Side-chain substitutions in a minibinder against a Gudongella GNAT family protein

The binder covers a varied surface of its target, a GNAT family protein from Gudongella. Aromatic and aliphatic side chains form a pocket, bordered by a helix with charged and polar groups and by several loops.

Target sequence: MPSIETERLRLRKFKLSDIGDFYEYSSNPLVGPNAGWDYHRNREEALLLLKNFSNNNEIWAMEHKENSKVIGSIGVHKDRKRDNKGARMLGYVLNPEYWGRGLCTEATLALVKHAFEGMKVSLLSVYHYPDNERSRRVIEKCGFTYEGILRNATVTYDGKICDDLCYSMTWEEYIKIFGKKENK

Starting binder, 65 residues: MTLEELKTLLKYLKRQPNPYHPYGYYAYAPNPAFREEIKETREELKDSPEAQETIDQIEEILGLN

Backbone model:
């Protein structure tokens, strides 16, 4: 799993020394629940997950270059809504102190490029809850195509049934948007 | 893993209502390093009935049994 550099971010493998920065956002109730997981209640829960993140090839720490702080994560995972092995699912979270600066969009565009060009995915999917306007804006800015709503698709951390808004980008769409250098 | 870590993990996994999230089930079940670690932990703690029961519950949640 390579490190990926953007203007303001280093996307890299998690390290156990990231625990302070990791727990800061993973224990924030504004973060996990909006992305579909229950936030960490204690450092022990966070350490166990961080160890697994440091040992897998699917999730990058988002390091902010200016202050060397890990401010979130972004990953490319199996898309369980699709049986095609070439289809992968994008997921991300960001520390609320860093919202509203275009950092999530910057990281997402870098991962879109890596997923298609480096990992050779045939399709990259992404989903959000109806109330997650921040994620909707990131997804739309990155050029994903809306596919529709999957009603009653999931259960949120507090036990409520929730729809998934479904988006994707195919290899053909990626090339049309980002690979079009010779055609006008 | 220690028995205390196993109990912490089990409590956390039971709290996650969406098993397919990268910060929950998806972090563990498909991860080869975790699968090897849980297998090694089962052998290391074979003389602890509580550890065996805790691992059984974790594996059931994760679909590894």
């Amino acid at each position: 799993m390579p490190s990926i550099e953007t203007e303001r971010l280093r996307l890299r493998k998690f390290k156990l020394s990231d625990i302070g920065d990791f727990y800061e956002y993973s224990s924030n109730p504004l973060v996990g629940p909006n992305a579909g997981w229950d936030y960490h209640r204690n450092r022990e829960e966070a350490l166990l997950l961080l160890k697994n993140f440091s040992n897998n090839n699917e999730i990058w720490a988002m390091e902010h270059k200016e202050n060397s702080k890990v401010i979130g994560s972004i990953g490319v995972h199996k898309d369980r809504k699709r049986d095609n092995k070439g289809a992968r699912m994008l997921g991300y979270v960001l520390n609320p102190e860093y919202w509203g600066r275009g950092l999530c969009t910057e990281a997402t565009l870098a991962l879109v490029k890596h997923a298609f060009e480096g990992m050779k995915v045939s399709l990259l999917s992404v989903y959000h809850y109806p109330d997650n306007e921040r994620s909707r804006r990131v997804i739309e800015k990155c050029g994903f195509t809306y596919e529709g709503i999957l009603r009653n698709a999931t259960v949120t951390y507090d036990g409520k049934i929730c729809d998934d808004l479904c988006y994707s980008m195919t290899w053909e769409e990626y090339i049309k948007i980002f690979g079009k250098k010779e055609n006008k | 893993m220690t028995l205390e870590e196993l109990k912490t993990l089990l409590k956390y996994l039971k709290r996650q209502p969406n098993p397919y999230h990268p910060y929950g089930y998806y972090a563990y079940a498909p991860n080869p390093a975790f699968r090897e670690e849980i297998k090694e932990t089962r052998e290391e703690l074979k003389d602890s009935p509580e550890a065996q029961e805790t691992i059984d519950q974790i594996e059931e949640i994760l679909g590894l049994n």

Structures and binding changes are computed, not measured, and each outcome reflects how a structure prediction model scores the interface. Each mutant is built from and compared with the reference, the best design so far, beginning with the starting binder. Residues belong to the binder unless marked as the target's.

1. The first mutant is Tyr12→Asp/Arg15→Tyr/Tyr23→Arg/Glu37→Phe. Tyr12 lies against target His40 and Glu45, Arg15 forms salt bridges with target Asp38 and Glu45, Tyr23 fills the pocket, and Glu37 pairs with target Lys51. The mutant scores far below the reference and cannot be placed reliably. Removing salt bridges while putting a charge at a largely hydrophobic site is a plausible cause.

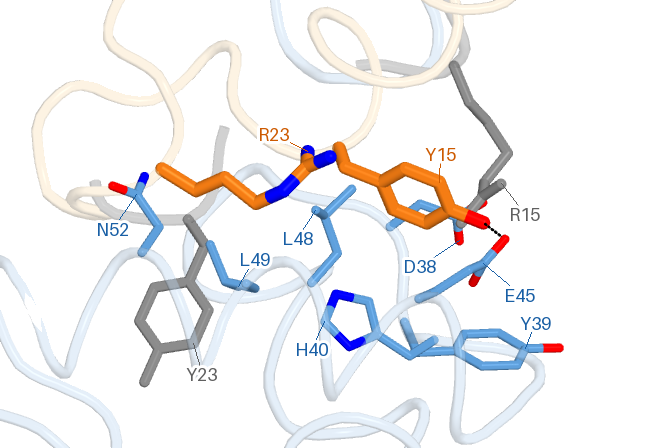
Tyr23→Arg and Arg15→Tyr near target Asp38, Glu45 and Leu49, with old side chains gray, new ones orange and target residues blue. These views use one predicted model apiece and draw its polar contacts as dashes; the text goes by what most predictions agree on, which may be fewer bonds.

2. Pro22→Ser/Tyr23→Phe/Tyr26→Trp/Phe34→Tyr alters residues touching target His77, the pocket, Lys78 and Asn52, respectively. In the pocket, Tyr23 meets target Phe22, Trp37, Leu49, Phe53 and Val93 and hydrogen-bonds to target Tyr25 and Ser73. The combination is predicted to diminish binding. The binder shifts, and Phe23 moves over to target Met89, Tyr127 and Tyr129. The missing hydroxyl may have held the ring in place, though three other changes confound the comparison.

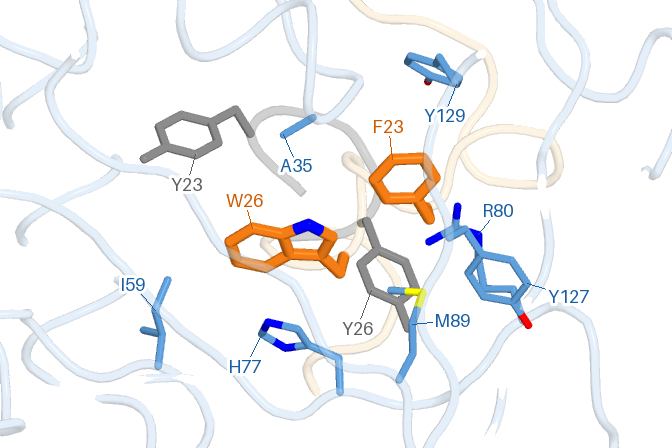
Tyr23→Phe and Tyr26→Trp near target His77, Met89 and Tyr127, with the old binder superposed on the new pose.

3. In Thr8→Asn/Leu9→Tyr/Tyr26→Asp/Ala27→Ile, Thr8 starts against target Glu44, Glu45 and Leu48, and Tyr26 against target Lys78. Leu9 grazes target Leu48, and Ala27 grazes target Leu49, Asn52 and Phe53. By the score the mutant is far inferior, and its position is uncertain. Larger side chains at 9 and 27 may crowd the interface, while Asp26 gives up an aromatic surface.

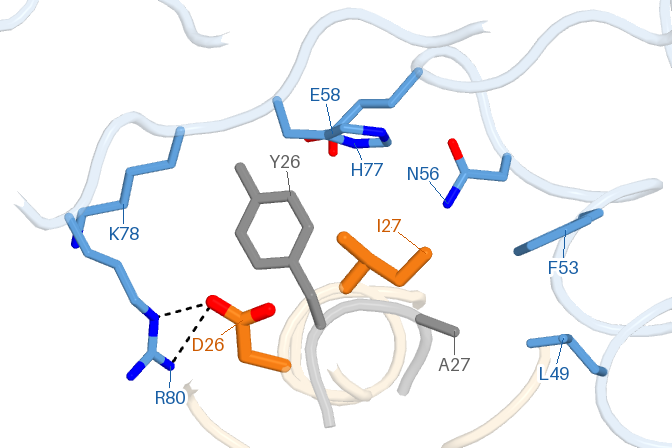
Ala27→Ile and Tyr26→Asp near target Leu49, Phe53, Glu58 and Lys78.

4. Arg15→Lys changes one residue in the first helix. Besides its two salt bridges, the arginine hydrogen-bonds to the backbone of target Tyr39 and lies against the like-charged target Arg41. The mutant scores below the reference. Lys15 makes no lasting contact, and Tyr23 loses its hydrogen bond to target Ser73. Charge alone seems insufficient: arginine's broad guanidinium group can engage several acceptors at once, which lysine's shorter side chain and single amine do less well.

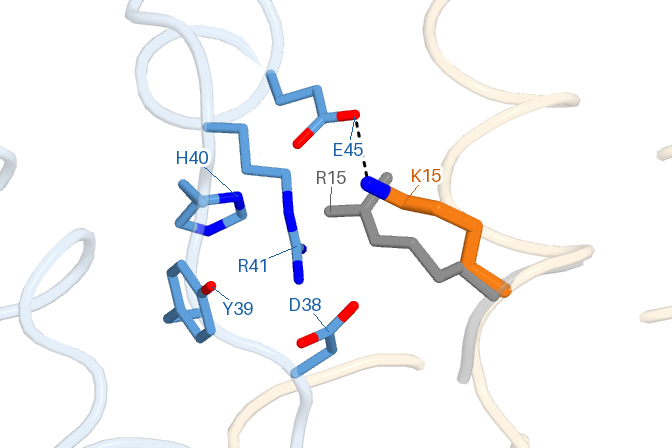
Arg15→Lys beside target Asp38, Tyr39, Arg41 and Glu45.

5. His21→Ser replaces a loop residue that rests on target Ala35, Gly36 and Trp37 and hydrogen-bonds to the backbone of that alanine. Predicted binding is essentially unchanged, and the reference is kept. Ser21 only brushes target Gly36 and Trp37, so the histidine's contacts appear dispensable.

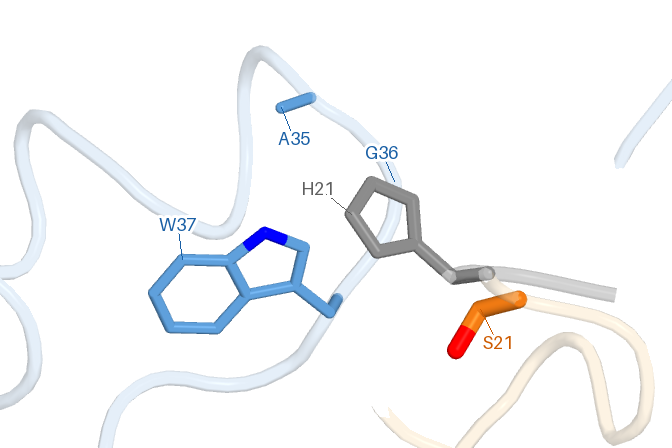
His21→Ser beside target Ala35, Gly36 and Trp37.

6. Pro30→Gln concerns a residue in the second helix with no persistent target contact. The mutant scores level with the reference and is not adopted. Gln30 also stays clear of the target. Elsewhere, Tyr23 reaches target Ile59, Tyr26 hydrogen-bonds to target Glu58, and Glu5 leaves target Leu48, with no net effect.

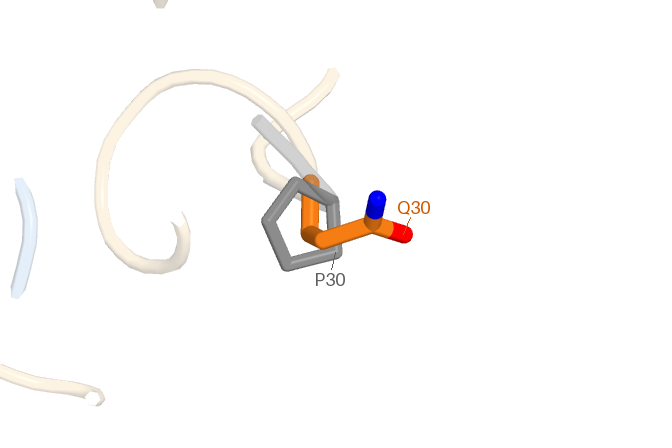
Pro30→Gln, with no target residue near enough to draw.

7. Next comes Arg15→Glu/Gln16→Val/Tyr26→Ile/Tyr28→Ile. Arg15 and Gln16 both contact target Asp38, Tyr26 touches target Lys78, and Tyr28 lies on target Leu49 and Asn52, hydrogen-bonding to the leucine's backbone. The set is predicted to diminish binding greatly, and no dependable pose emerges. Glu15 would face two target carboxylates, so repulsion probably adds to the loss of two aromatic rings.

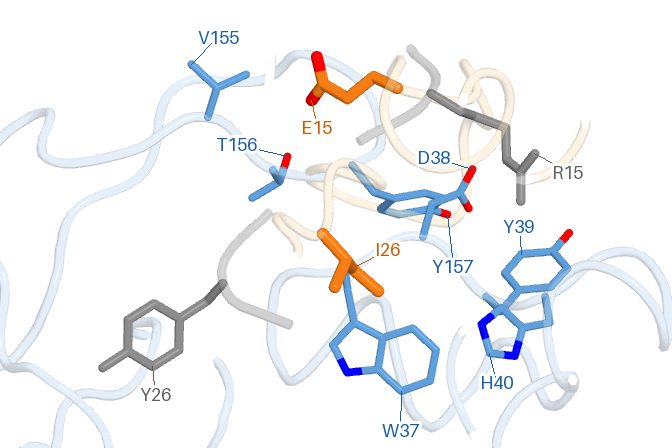
Arg15→Glu and Tyr26→Ile, overlaid on the reference pose, with target Trp37, Asp38 and Tyr157.

8. Gln16→Asn shortens a side chain that touches target Asp38 and hydrogen-bonds to its backbone. The score hardly moves, and the reference stands. Asn16 keeps both interactions, suggesting that an amide of either length serves here.

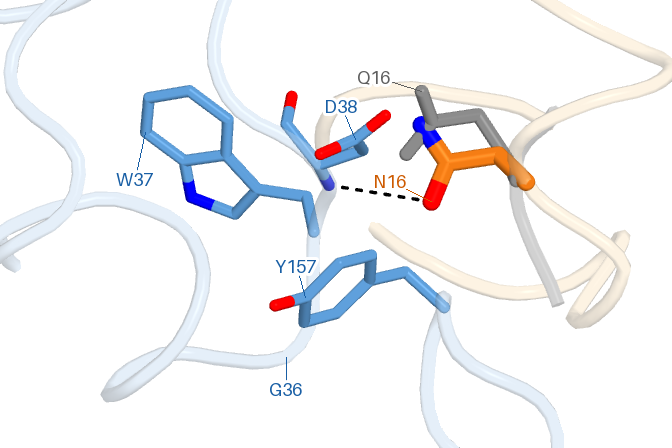
Gln16→Asn near target Gly36, Trp37, Asp38 and Tyr157.

9. Gln16→Arg/Tyr23→Phe/Tyr26→Phe/Tyr28→Asp involves the amide beside target Asp38 and the tyrosines at the pocket, target Lys78 and target Leu49. The mutant falls far below the reference in score, without a trustworthy placement. Phe23 cannot make the pocket's hydrogen bonds, and Asp28 would put a charge against a leucine. Either could contribute.

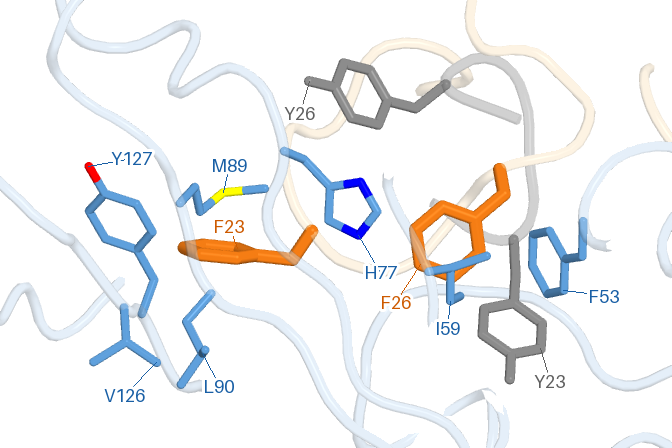
Tyr23→Phe and Tyr26→Phe, overlaid on the reference pose, near target Phe53, Ile59 and His77.

10. Arg15→Ile/Gln16→Leu/Tyr20→Phe/Tyr28→Glu replaces both partners of target Asp38, the ring on target Arg80 and the ring on target Leu49 and Asn52. This mutant is far inferior by the score, and the model finds no convincing complex. Aliphatic side chains at 15 and 16 cannot supply the former polar bonds, a likely part of the loss.

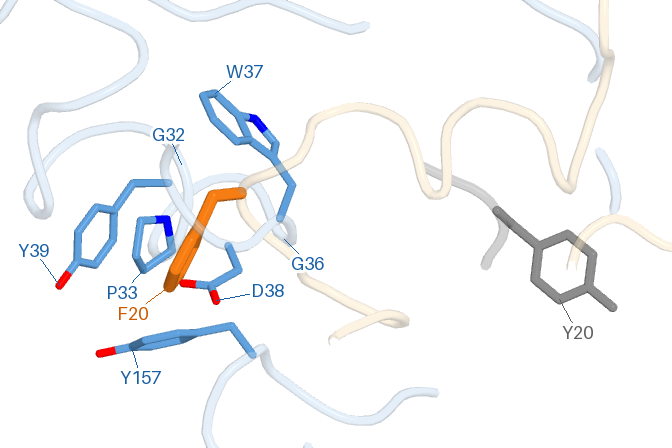
Tyr20→Phe, overlaid on the reference pose, near target Gly36, Trp37 and Tyr157.

11. In Tyr20→Asp/His21→Ser/Pro30→Gln/Glu44→Lys, Tyr20 begins against target Arg80 and His21 against target Ala35 to Trp37. Pro30 and the binder's Glu44 have no regular partners. The combination is predicted to boost binding greatly and becomes the reference. Asp20 forms a salt bridge with target Arg80, Tyr26 bonds to target Glu58, and Asn31 packs against target Asn52. Ser21 and Gln30 touch the target only lightly, and Lys44 makes no lasting contact. Since Ser21 and Gln30 were each neutral alone, the new charge pair is an attractive explanation, but no mutant separates it from Lys44 or from combined effects.

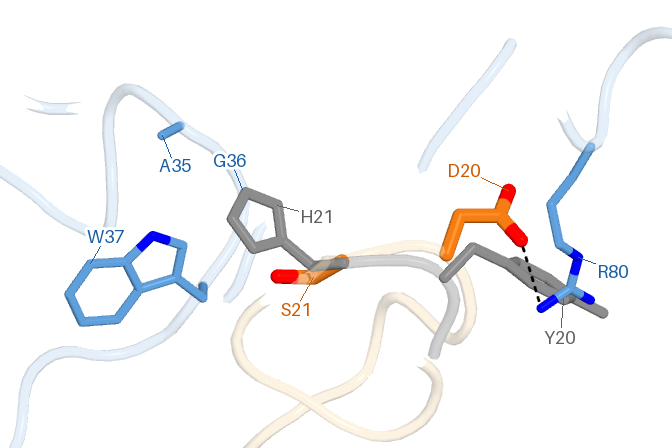
His21→Ser and Tyr20→Asp with target Gly36, Trp37 and Arg80.

12. Pro22→Phe/Tyr28→Phe/Asn31→Thr/Phe34→Glu changes the proline on target His77 and three residues around target Asn52, to which Asn31 hydrogen-bonds through both side chain and backbone. The mutant scores far below the new reference. In a shifted pose, Phe22 meets target Trp37, Phe28 moves to target Leu48, and Thr31 loses contact. Glu34 bonds to target Asn52, but this apparently cannot offset the disruption, which also draws Tyr23 away from target Phe22 and Leu49.

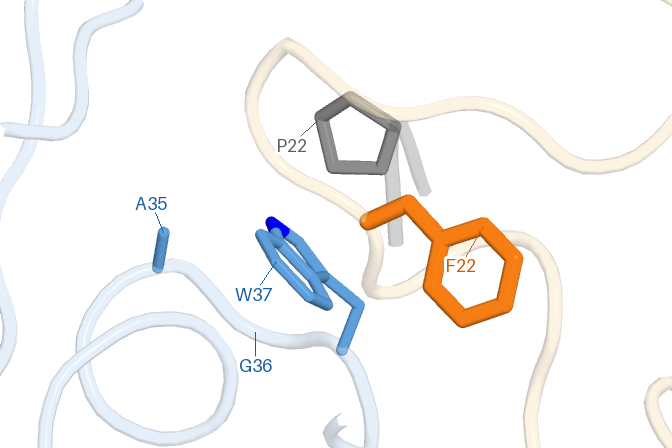
Pro22→Phe near target Ala35, Gly36 and Trp37, with the old binder superposed on the new pose.

13. Thr8→Ile/Tyr12→Leu/Gln30→Ala/Phe34→Trp alters two residues lying on target Glu45, of which Tyr12 also covers target His40. Gln30 skims target Asn56 and Glu58, and Phe34 skims target Asn52. Predicted binding is greatly diminished. Ile8 keeps the threonine's partners and Trp34 leans on target Asn52, but Leu12 misses target His40. The binder moves, separating Asp20 from target Arg80 and Pro22 from target His77. Aliphatic groups may suit this polar stretch poorly, or the bulky tryptophan may displace the binder.

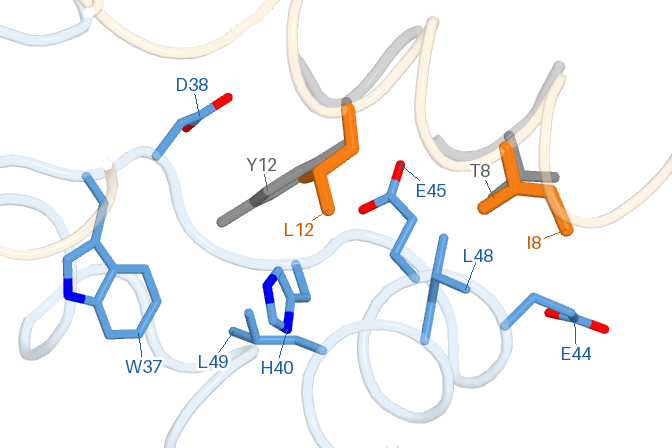
Thr8→Ile and Tyr12→Leu near target His40, Glu44, Glu45 and Leu48.

14. Tyr25→Arg replaces a residue in the binder's second helix that has no sustained target contact. The mutant is far superior by the score and is carried forward as the reference. Arg25 makes no sustained contact either. Tyr12 gains a hydrogen bond to target His40, and Pro17 trades target Val155 for Asp158 and Gly159. The gain belongs to this one substitution, but direct contacts do not explain it. An effect on the binder's own conformation is possible.

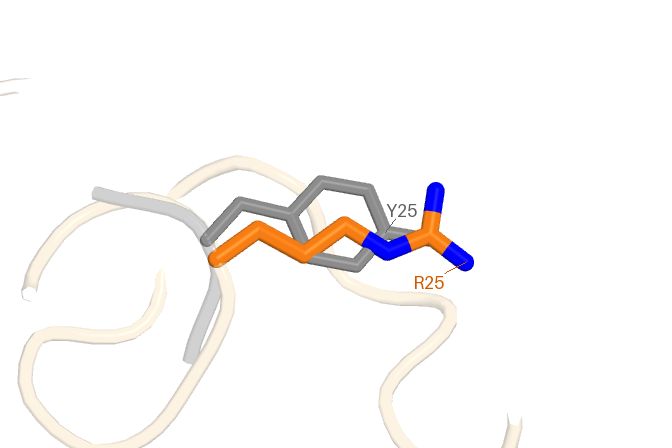
The binder's Tyr25→Arg, with no target residue within drawing range.

15. In Pro17→Val/Pro22→Ala/Asn31→Arg/Ala33→Arg, the prolines start on target Tyr157 to Gly159 and target His77. Asn31 hydrogen-bonds to target Asn52 and Asn55, and Ala33 just reaches the latter. The mutant scores far below the reference. The pose changes: Val17 makes a backbone hydrogen bond with target Tyr157, Ala22 leaves target His77, Arg31 finds no partner, and Arg33 only grazes target Asn55. Losing two prolines may loosen the loop while the bonds from Asn31 also disappear.

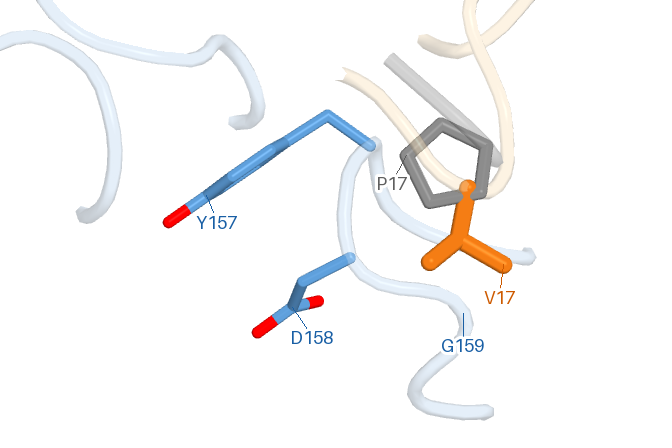
Pro17→Val beside target Tyr157, Asp158 and Gly159, with the old binder superposed on the new pose.

16. Arg15→Gln/Tyr23→Arg/Ala33→Phe/Glu37→Gln replaces the partner of target Asp38 and Glu45, the pocket tyrosine, a slight contact with target Asn55 and the partner of target Lys51. A large drop in binding is predicted. The binder is repositioned, and although Phe33 rests on target Asn55, neither glutamine holds a firm contact. Arg23 lies outside the pocket, bonding to target Ala35 and Tyr129 near the like-charged target Arg80. As in mutant 1, lost salt bridges and a vacated pocket probably both matter.

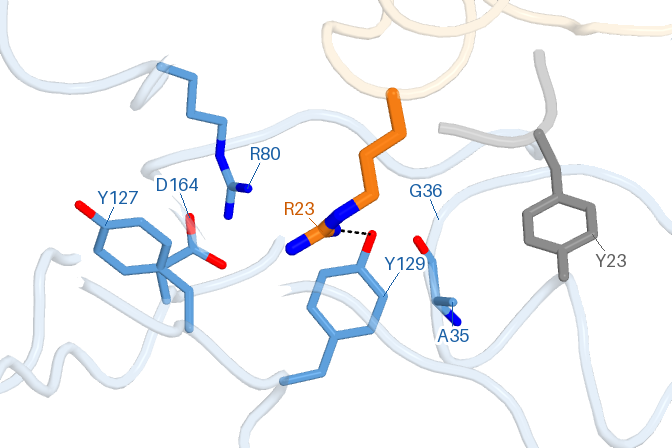
Tyr23→Arg near target Ala35, Arg80 and Tyr129, with the old binder superposed on the new pose.

17. Tyr12→Gln/Ser21→Trp/Tyr23→Leu/Tyr26→His exchanges the light contact at 21 and three tyrosines. These occupy target His40 and Glu45, the pocket, and target Glu58, His77 and Lys78, respectively. By the score, the result is far inferior. Gln12 and His26 preserve hydrogen bonds to target His40 and Glu58, and Trp21 covers target Ala35 to Trp37. Leu23, however, reaches only target Trp37 and Phe53 and loses both hydrogen bonds. An underfilled pocket is a likely, though not isolated, cause.

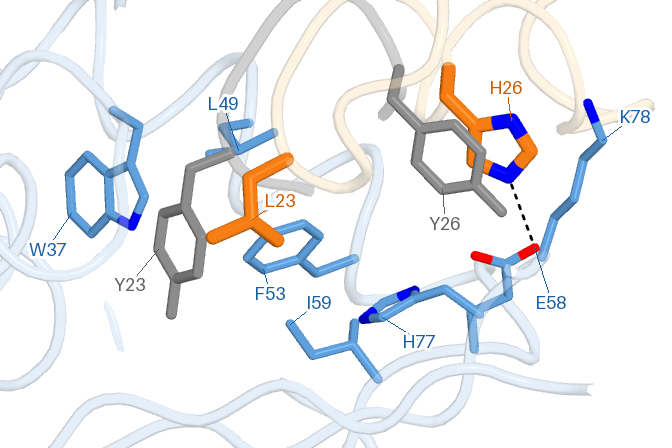
Tyr23→Leu and Tyr26→His near target Trp37, Phe53, Glu58 and Lys78.

18. Phe34→Ala removes a ring in the third helix that only skirts target Asn52. The mutant scores about the same as the reference, which is retained. Ala34 keeps the faint contact, Gln30 settles on target Glu58, and Asn31 loses its bond to target Asn55. The ring seems to contribute little.

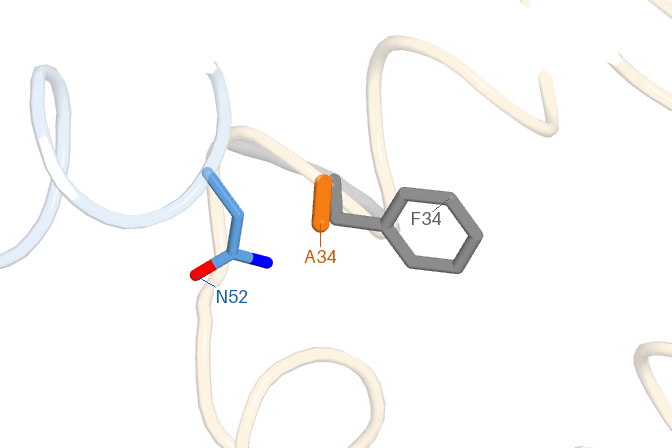
Phe34→Ala beside target Asn52.

The best design is mutant 14, which carries Tyr20→Asp/His21→Ser/Tyr25→Arg/Pro30→Gln/Glu44→Lys. It scores far above the starting binder, and its interface is predicted with confidence.

Final binder: MTLEELKTLLKYLKRQPNPDSPYGRYAYAQNPAFREEIKETREKLKDSPEAQETIDQIEEILGLN

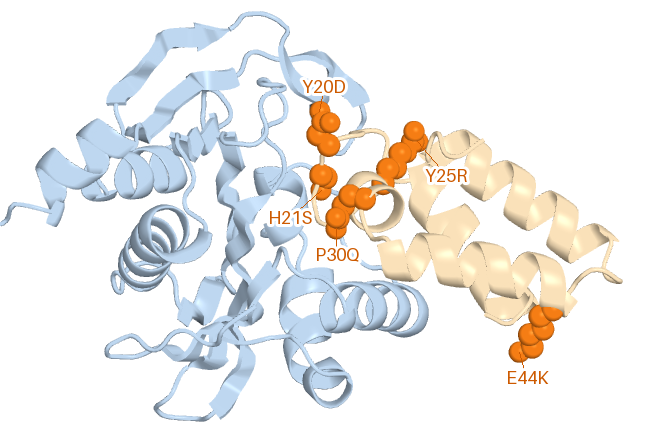
The final complex, with the target pale blue, the binder pale orange and side chains that differ from the start as orange spheres.

The predictions favor a binder with arginine at 15, bridging target Asp38 and Glu45, where even lysine falls short. They also favor tyrosine at 23, with its ring in the hydrophobic pocket and hydrogen bonds to target Tyr25 and Ser73. Around these sit Tyr12 on target His40, Tyr26 on target Glu58 and Lys78, Tyr28 and Asn31 around target Asn52, Glu37 opposite target Lys51, and the loop prolines at 17 and 22. Support for Tyr23 and these surrounding residues comes only from multiple substitutions.

Position 16 accepts either amide, and 21 and 34 tolerate small side chains. Arginine is favored over tyrosine at 25 despite making no steady contact. Aspartate at 20 is worth keeping beside target Arg80, although the final model shows packing there without the salt bridge. The predictions argue against an acidic or aliphatic residue at 15, against charging, shrinking or removing the hydroxyl from residue 23, and against replacing several well-seated residues at once.